# Reading the interface of a minibinder against a bacterial GRAM domain protein

The target is a bacterial GRAM domain-containing protein, and the sequence used here may be just one domain of it.

Target sequence: MAKFQLQENETLIGSGMMAYKHKKSPASQPTRGTIYVTNQRVCYYESWSNYVYMDLPLSEVAGYDTNRALFVTFVYIYDKNNTRYAFSGFPAKKLQGWLEQVGVKKLDR

The site spans several strands and their neighbouring loops. The target's M17, M18, A19 and R32 lie on strands, W48, F90 and P91 sit in loops, and K93 and K94 add a positively charged patch on a helix. The binder is an 81-residue helical miniprotein that meets this surface with helices 1 and 3.

Starting binder: DEEEEREDEINRLLQEAYRIAEEALRLPGPSPGTLLRAYRGVLRLARRIFRRATPGMLAEVASWVAVPLSRLAAAYARRLQ

Here is the predicted structure of the unmutated complex.
Amino acid sequence: MAKFQLQENETLIGSGMMAYKHKKSPASQPTRGTIYVTNQRVCYYESWSNYVYMDLPLSEVAGYDTNRALFVTFVYIYDKNNTRYAFSGFPAKKLQGWLEQVGVKKLDR
Amino acid sequence: DEEEEREDEINRLLQEAYRIAEEALRLPGPSPGTLLRAYRGVLRLARRIFRRATPGMLAEVASWVAVPLSRLAAAYARRLQ
């Protein structure tokens, strides 16, 4: 799988290491990788494999939400089909800032 | 704020640790010396991360840093066979 590369006229806003939580699974092992927020898209590449679990043009992002549990903050990113992508990791607060910077707003829920 | 700065620094150090490991592991037939240098580099970053982490972060930090270290160690072992 090809690693993340910026496209023509694409500017990186921020990136960070995030664990990606699949749908409810009996396995305890999270997927680990990097979320990228650019002026064109929000995408997530699994470490080493470079498998792409999320690749959303900004026009397809409906918004984001958060949930804090003990020492972990989850960031949920929704597309316009209401598909939920769940992430956790140390840059969770920064990720919210990067999303706001590109016009992706926190959902009222 | 101070907690956000801590988390940001840990994230940057994790990104660098994963980058170091990825570069070494991507080489066709990396030498044992190359793998050892990468391992030591990742270990230095891990020590900085643990110094920056609060007690509540320790399990998460450990789970993150274990991955590049174990991948490099496994590759090193394969090169010695």

Nothing here was measured in a lab: the structures are computed, and so is the verdict on each change. Every mutant is built on the current lead, the best design so far, and compared with it.

## Contacts with the target's F90, M17 and W48

The first mutant is E7W/R71K. The binder's E7, in helix 1, lies against the target's F90, while R71, in helix 3, rests on the target's W48. The interface after E7W/R71K is predicted to be far less stable. The model cannot place this binder reliably, so there are no new contacts to read. Tryptophan may crowd F90, or lysine may miss the flat guanidinium group that lets arginine stack on a ring, but the pair cannot be separated. The starting design remains the current lead.

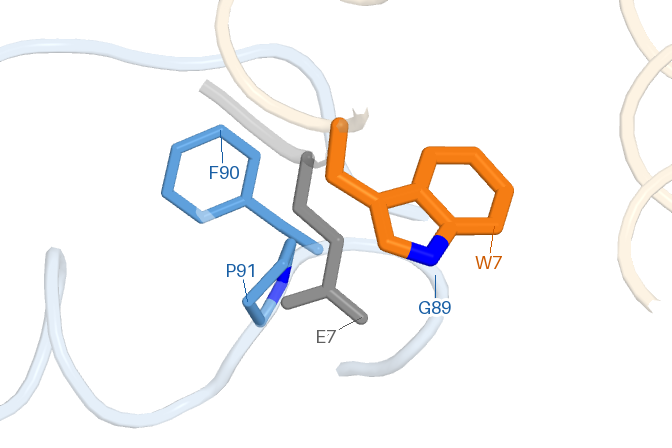
E7W near the target's G89, F90 and P91, with the old side chain in gray, the new one in orange and target residues in blue. Throughout, dashed lines are the polar contacts of just the one model drawn; the text goes by what most predictions agree on, which may be fewer bonds.

Next is Q15Y/P68A. Q15, in helix 1, hydrogen-bonds to the target's S15 and touches M17, and P68, in helix 3, sits against W48. Predicted affinity shows no real departure from the current lead. Y15 keeps the M17 contact without the hydrogen bond, and A68 still meets W48. Around W48, the binder's Y18 gains a backbone hydrogen bond and L25 loses touch. Unless the effects cancel, neither the bond to S15 nor the proline ring seems essential. The pair is not kept.

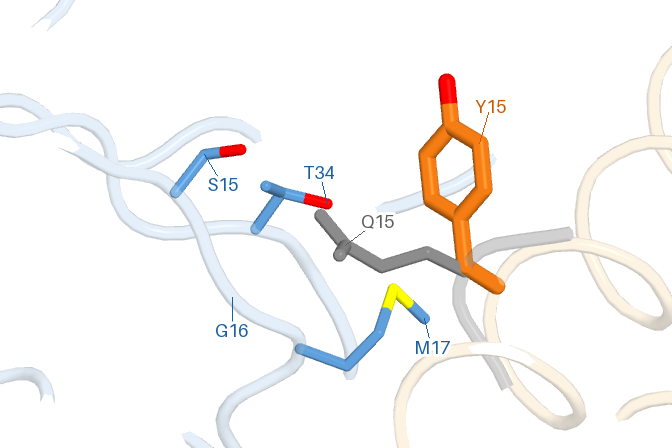
Q15Y beside the target's S15, G16, M17 and T34.

I10T/E60Y changes two residues that approach the target's F90, one from helix 1 and one from helix 3. Against the current lead, its modelled binding is judged worse. T10 still touches F90, while Y60 spreads over the target's F71, V72 and F90 and hydrogen-bonds to S88. Those extra contacts do not explain the decline. One possibility is that small, polar threonine covers F90 less well than isoleucine, though the tyrosine could also be responsible. Both are dropped.

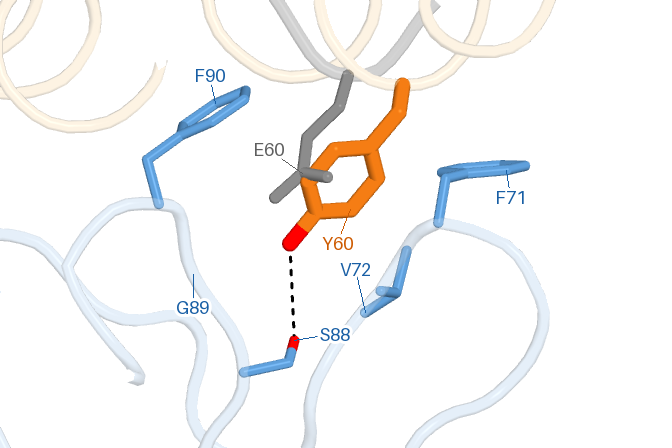
E60Y with the target's F71, V72, S88, G89 and F90.

W64F alters the middle of helix 3, where tryptophan reaches across the target's M17, M18, A19, R32 and F90. As a result of W64F, predicted affinity falls sharply. F64 keeps the strand contacts but no longer reaches F90. Aromatic character alone is evidently not enough: the larger indole probably fills the space between the strands and the F90 loop. W64 stays.

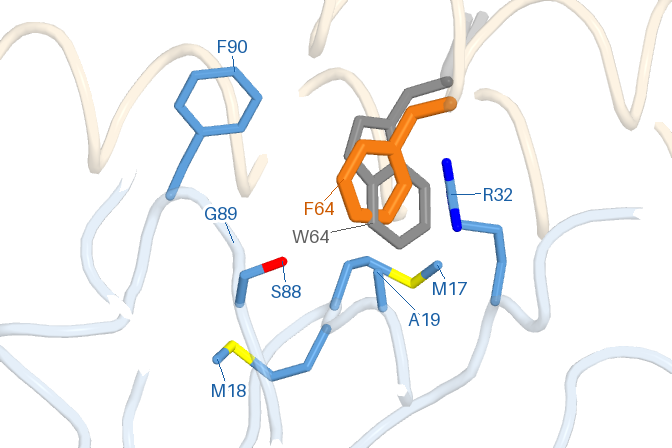
W64F among the target's M17, M18, A19, R32, S88, G89 and F90.

N11F replaces a helix 1 asparagine that hydrogen-bonds to the backbone of the target's M17 and touches P91. Put simply, N11F is expected to make the binder stick far less tightly. No dependable bound arrangement emerges. Phenylalanine cannot supply that hydrogen bond and needs much more room, so it could both strand a polar backbone group and push the surfaces apart. N11 is retained.

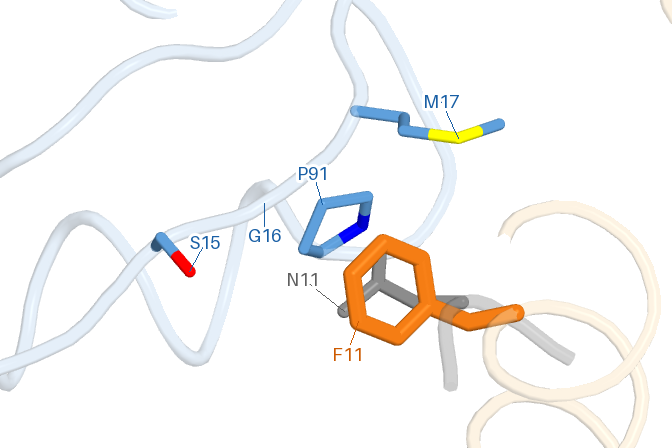
N11F next to the target's S15, G16, M17 and P91.

P68E returns to the helix 3 proline that rests on the target's W48. The modelled interface after P68E is much less stable. E68 touches W48 and even hydrogen-bonds to it, but the neighbouring V67 loses its contact with that ring. Since alanine was tolerated here, the likely problem is a longer, charged side chain in a snug nonpolar spot. A new hydrogen bond need not repay the cost of taking a carboxylate out of water. The substitution is discarded.

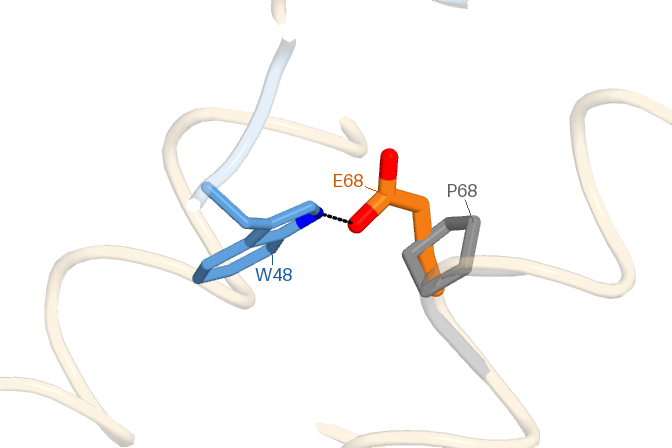
P68E against the target's W48.

## Around the target's R32, K3 and F90

S63D changes a helix 3 serine that hydrogen-bonds to the target's R32. In predicted affinity, it is level with the current lead. Aspartate looks like a natural partner for arginine, yet D63 only grazes R32 and forms no salt bridge. The serine's hydrogen bond appears dispensable, and S63D is not adopted.

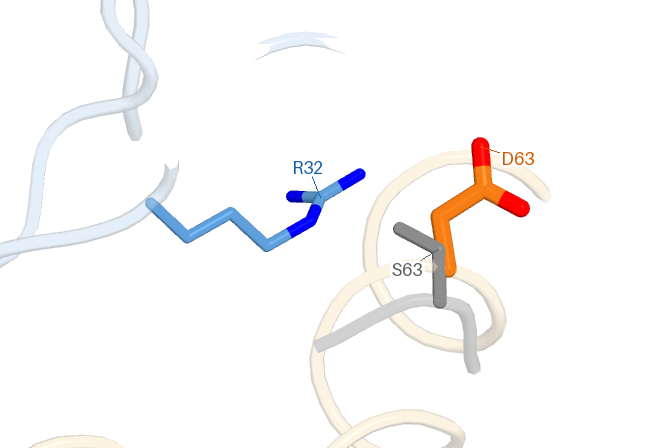
S63D near the target's R32.

R26F replaces a helix 1 arginine that sits close to the target's K3, another positive charge. Compared with the current lead, its computed binding is judged equivalent. F26 now leans on W48, and the binder's E22 pairs with K3. Removing a repulsion and adding an aromatic contact both sound useful, but this edge may be too exposed to water for either to count for much. R26 stays.

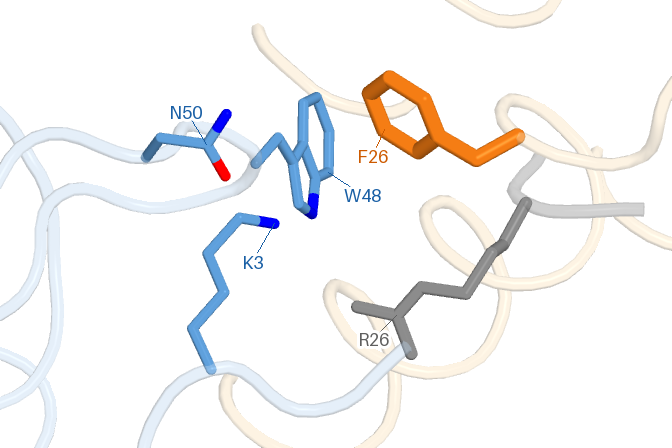
R26F with the target's K3, W48 and N50.

V61L enlarges a helix 3 residue that contacts the target's F90. With V61L, predicted affinity drops steeply. L61 still touches F90, but the binder's L14 no longer does. The extra carbon and different branching probably disturb a close fit shared by helices 1 and 3, so even a conservative hydrophobic swap can be costly. Valine is kept.

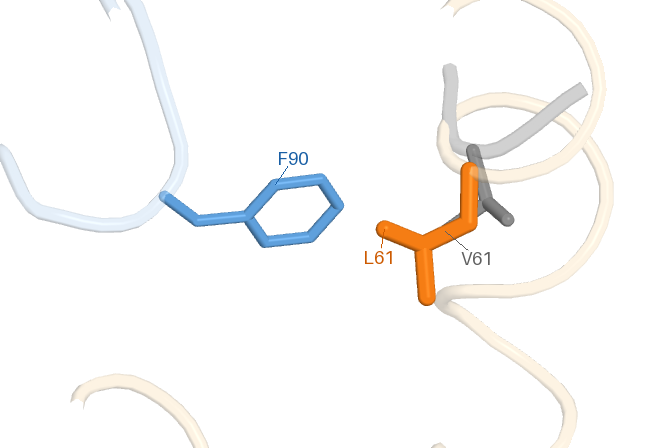
V61L beside the target's F90.

R52L/S63R combines a change in helix 2, where R52 has no lasting target contact, with another replacement of the serine bonded to the target's R32. In short, the pair is predicted to make the binder hold on more tightly. L52 stays clear of the target, and R63 actually puts a positive charge near R32. Elsewhere, salt bridges appear from the binder's E60 to R32 and from D8 to the target's K94. These might contribute, but the local contacts do not explain the gain, and neither substitution can take the credit alone. R52L/S63R becomes the current lead.

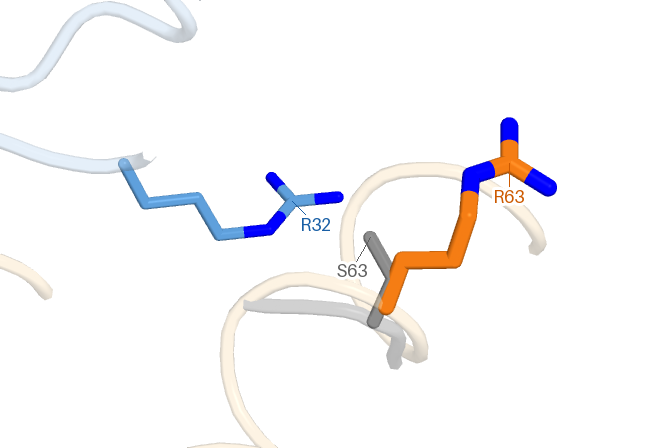
S63R next to the target's R32.

## The target's lysine patch and the strand at S15

E4M alters the start of helix 1, where glutamate touches the target's K93 and forms a salt bridge with K94. The interface after E4M is plausibly as stable as before, according to the prediction. M4 lies along both lysines with no charge pairing. Either nonpolar contact with their carbon chains compensates, or this exposed bridge is worth little. E4 remains.

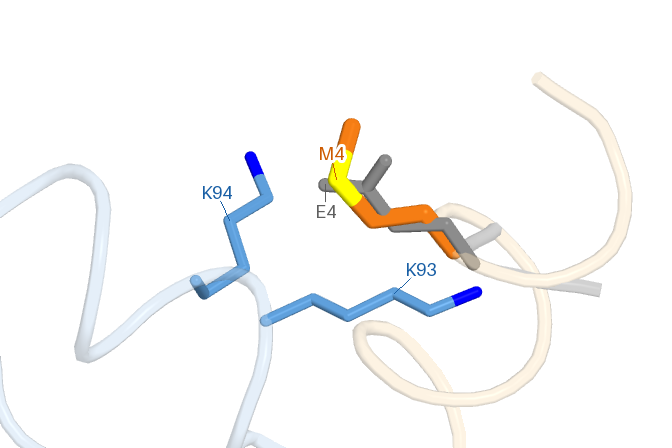
E4M with the target's K93 and K94.

Q15E puts a charge on the helix 1 residue that hydrogen-bonds to the target's S15 and touches M17. The affinity prediction is an improvement over the current lead. E15 keeps the M17 contact and gives up the hydrogen bond. The binder's D1 pairs with K93, E4 settles against K94, and Y18 gains a backbone hydrogen bond to W48, while the E60 bridge to R32 disappears.

The earlier Y15 mutant also lost the S15 bond and gained the Y18 bond with no predicted benefit, so that exchange is unlikely to be the whole explanation. Extra negative charge may suit this lysine- and arginine-bearing face, although E15 makes no salt bridge itself. Q15E is carried forward in the current lead.

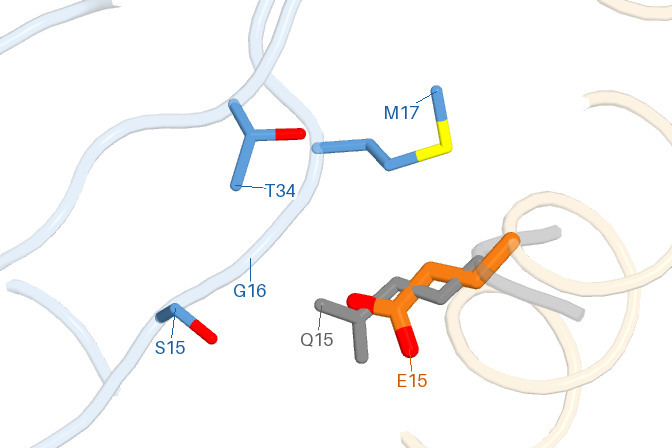
Q15E beside the target's S15, G16, M17 and T34.

## The binder's outer surface and its contacts near W48 and F90

I20E/A74R changes residues in helices 1 and 3, neither in steady contact with the target. Its predicted binding is judged on a par with the current lead. The new side chains also stay off the target, which probably explains the tolerance, though the binder's E4 loses a bridge to K93 and A21 slips off W48. Neither substitution is kept.

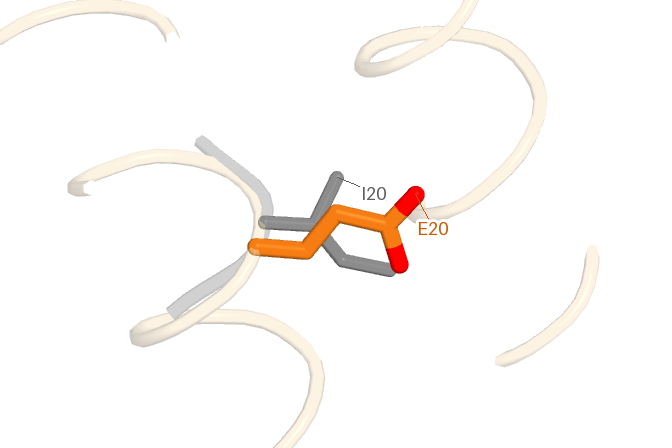
I20E, with no target residue close enough to be drawn.

In E22K/E60Q, the helix 1 glutamate lies against the target's W48 and the helix 3 glutamate against F90. With both replaced, computed affinity holds. K22 still meets W48, and Q60 touches F90 and now V72. These positions seem to contribute through the carbon portions of their side chains, with little need for negative charge. The current lead is unchanged.

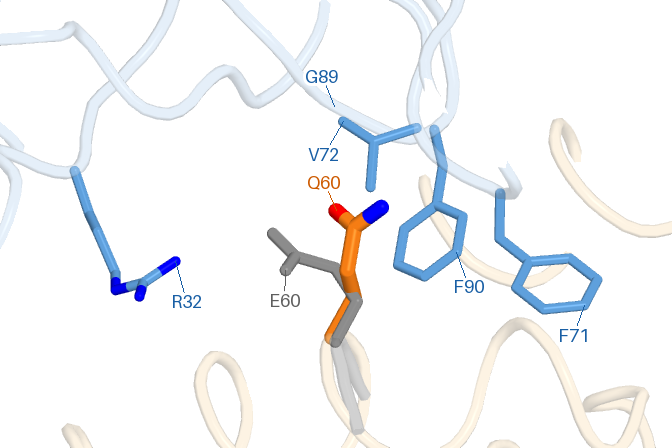
E60Q, from E22K/E60Q, with the target's R32, F71, V72, G89 and F90.

D1N/E60Q neutralizes the binder's N-terminal aspartate, which pairs with the target's K93, along with the same glutamate beside F90. Put simply, this binder is expected to stick just as before. N1 only brushes K93, and Q60 again reaches V72 and F90. A salt bridge from a loose chain end probably adds little, and glutamine is now tolerated at 60 with two different partners. The pair is not adopted.

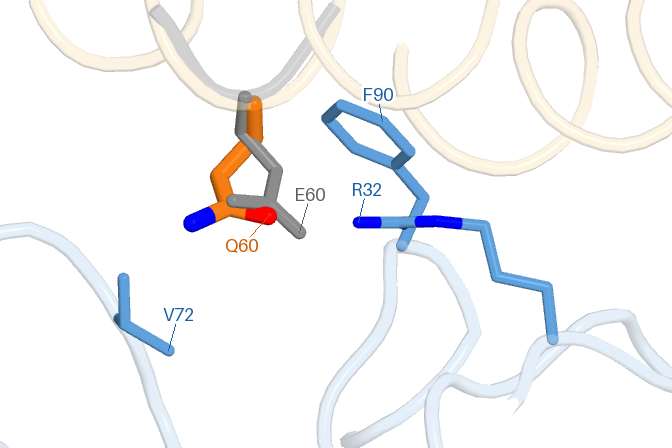
E60Q, from D1N/E60Q, near the target's R32, V72 and F90.

Y39F removes a hydroxyl from a helix 2 residue that makes no regular target contact. The computed interface is about as stable as before. F39 makes no such contact either, and the retained ring presumably does the same job within the binder. Y39 stays.

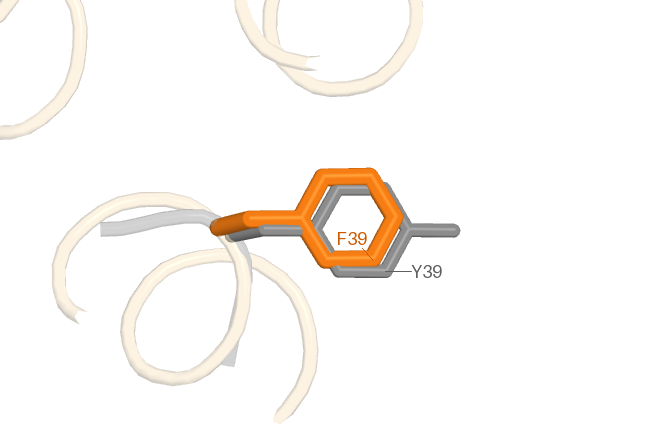
Y39F, with no target residue near enough to show.

G56N/P68Q changes two helix 3 residues: G56, which skims the target's F71, and P68, which rests on W48. Predicted affinity shows a large decline from the current lead. N56 now contacts F71, but Q68 has no steady hold on the target, and Y18 loses its backbone hydrogen bond to W48. Taken with the alanine and glutamate mutants, this suggests that position 68 wants something small and nonpolar, although G56N may share the blame. Both are rejected.

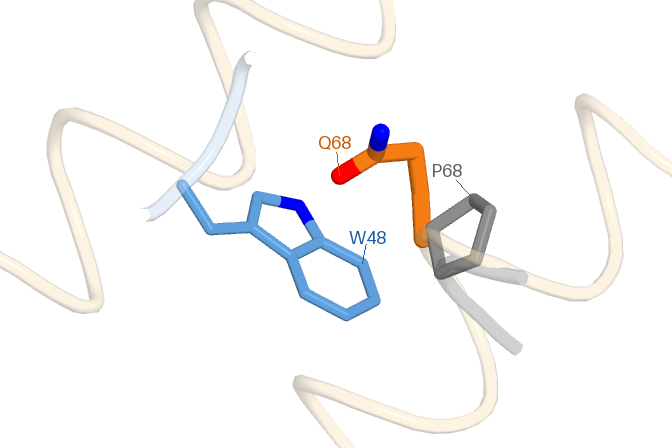
P68Q near the target's W48.

L36A shortens a helix 2 side chain that does not consistently touch the target. Set against the current lead, its modelled binding is judged much the same. A36 also lies away from the interface, the likely reason for the indifference, though this does not establish that the free binder folds equally well. L36 is retained.

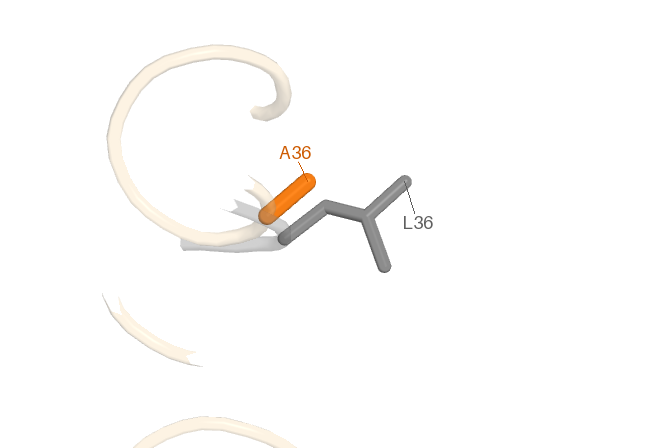
L36A, with no target residue within drawing range.

I10T/E60L again changes the helix 1 isoleucine and helix 3 glutamate that flank the target's F90. As a result, predicted affinity decreases greatly. The model finds no convincing placement for the binder, so contacts offer no explanation. Both I10T mutants fare poorly, which casts suspicion on threonine, but both also put a hydrophobic residue at 60, so the cause remains open. The pair is dropped.

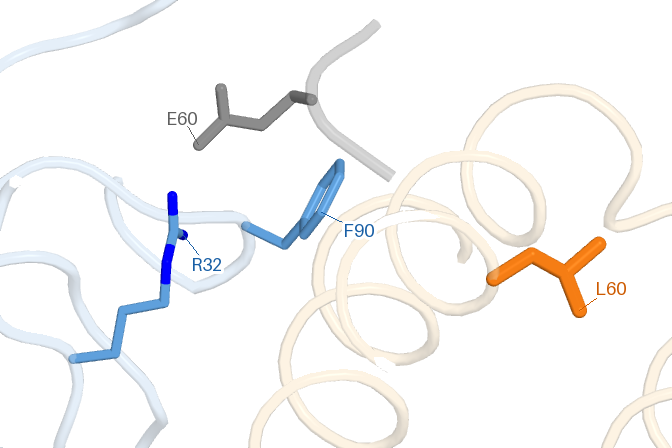
E60L near the target's R32 and F90, with the mutant laid onto the earlier design's pose.

## What this target wants from a binder

The best design overall is Q15E/R52L/S63R. It has a confidently modelled interface and is predicted to bind better than the starting design.

Final binder: DEEEEREDEINRLLEEAYRIAEEALRLPGPSPGTLLRAYRGVLRLARRIFRLATPGMLAEVARWVAVPLSRLAAAYARRLQ

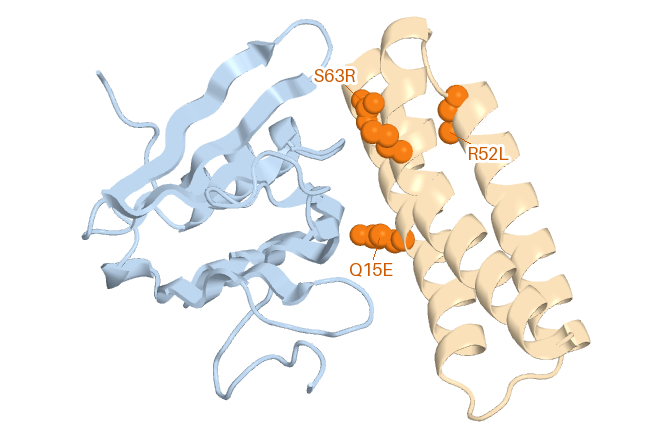
The whole final complex, with the target in pale blue, the binder in pale orange and the side chains that differ from the start as orange spheres.

The predictions favor a precise fit around the target's F90 and the M17 strand. On the binder, that means tryptophan at 64 to span both, compact valine at 61 so that L14 can also reach F90, and a small hydrogen-bonding asparagine at 11 for the M17 backbone. Keeping I10, E7 and R71 is prudent, although none was tested alone.

The target's W48 is enclosed by the binder's Y18, A21, E22, V67, P68 and R71. Here the predictions favor a small nonpolar residue at 68, proline or alanine, over glutamate or glutamine. At the margins they favor glutamate at 15 and the L52/R63 combination, for reasons that are less clear. Position 60 accepts glutamate or glutamine, while positions 1, 4, 22 and 26 seem to depend little on their charge.

The changes to avoid, on these predictions, are shrinking W64, adding bulk at 11 or 61, and putting a long polar side chain at 68. An added hydrogen bond or charge pair in the model is weak grounds for a substitution if it disturbs the fit around F90 or W48.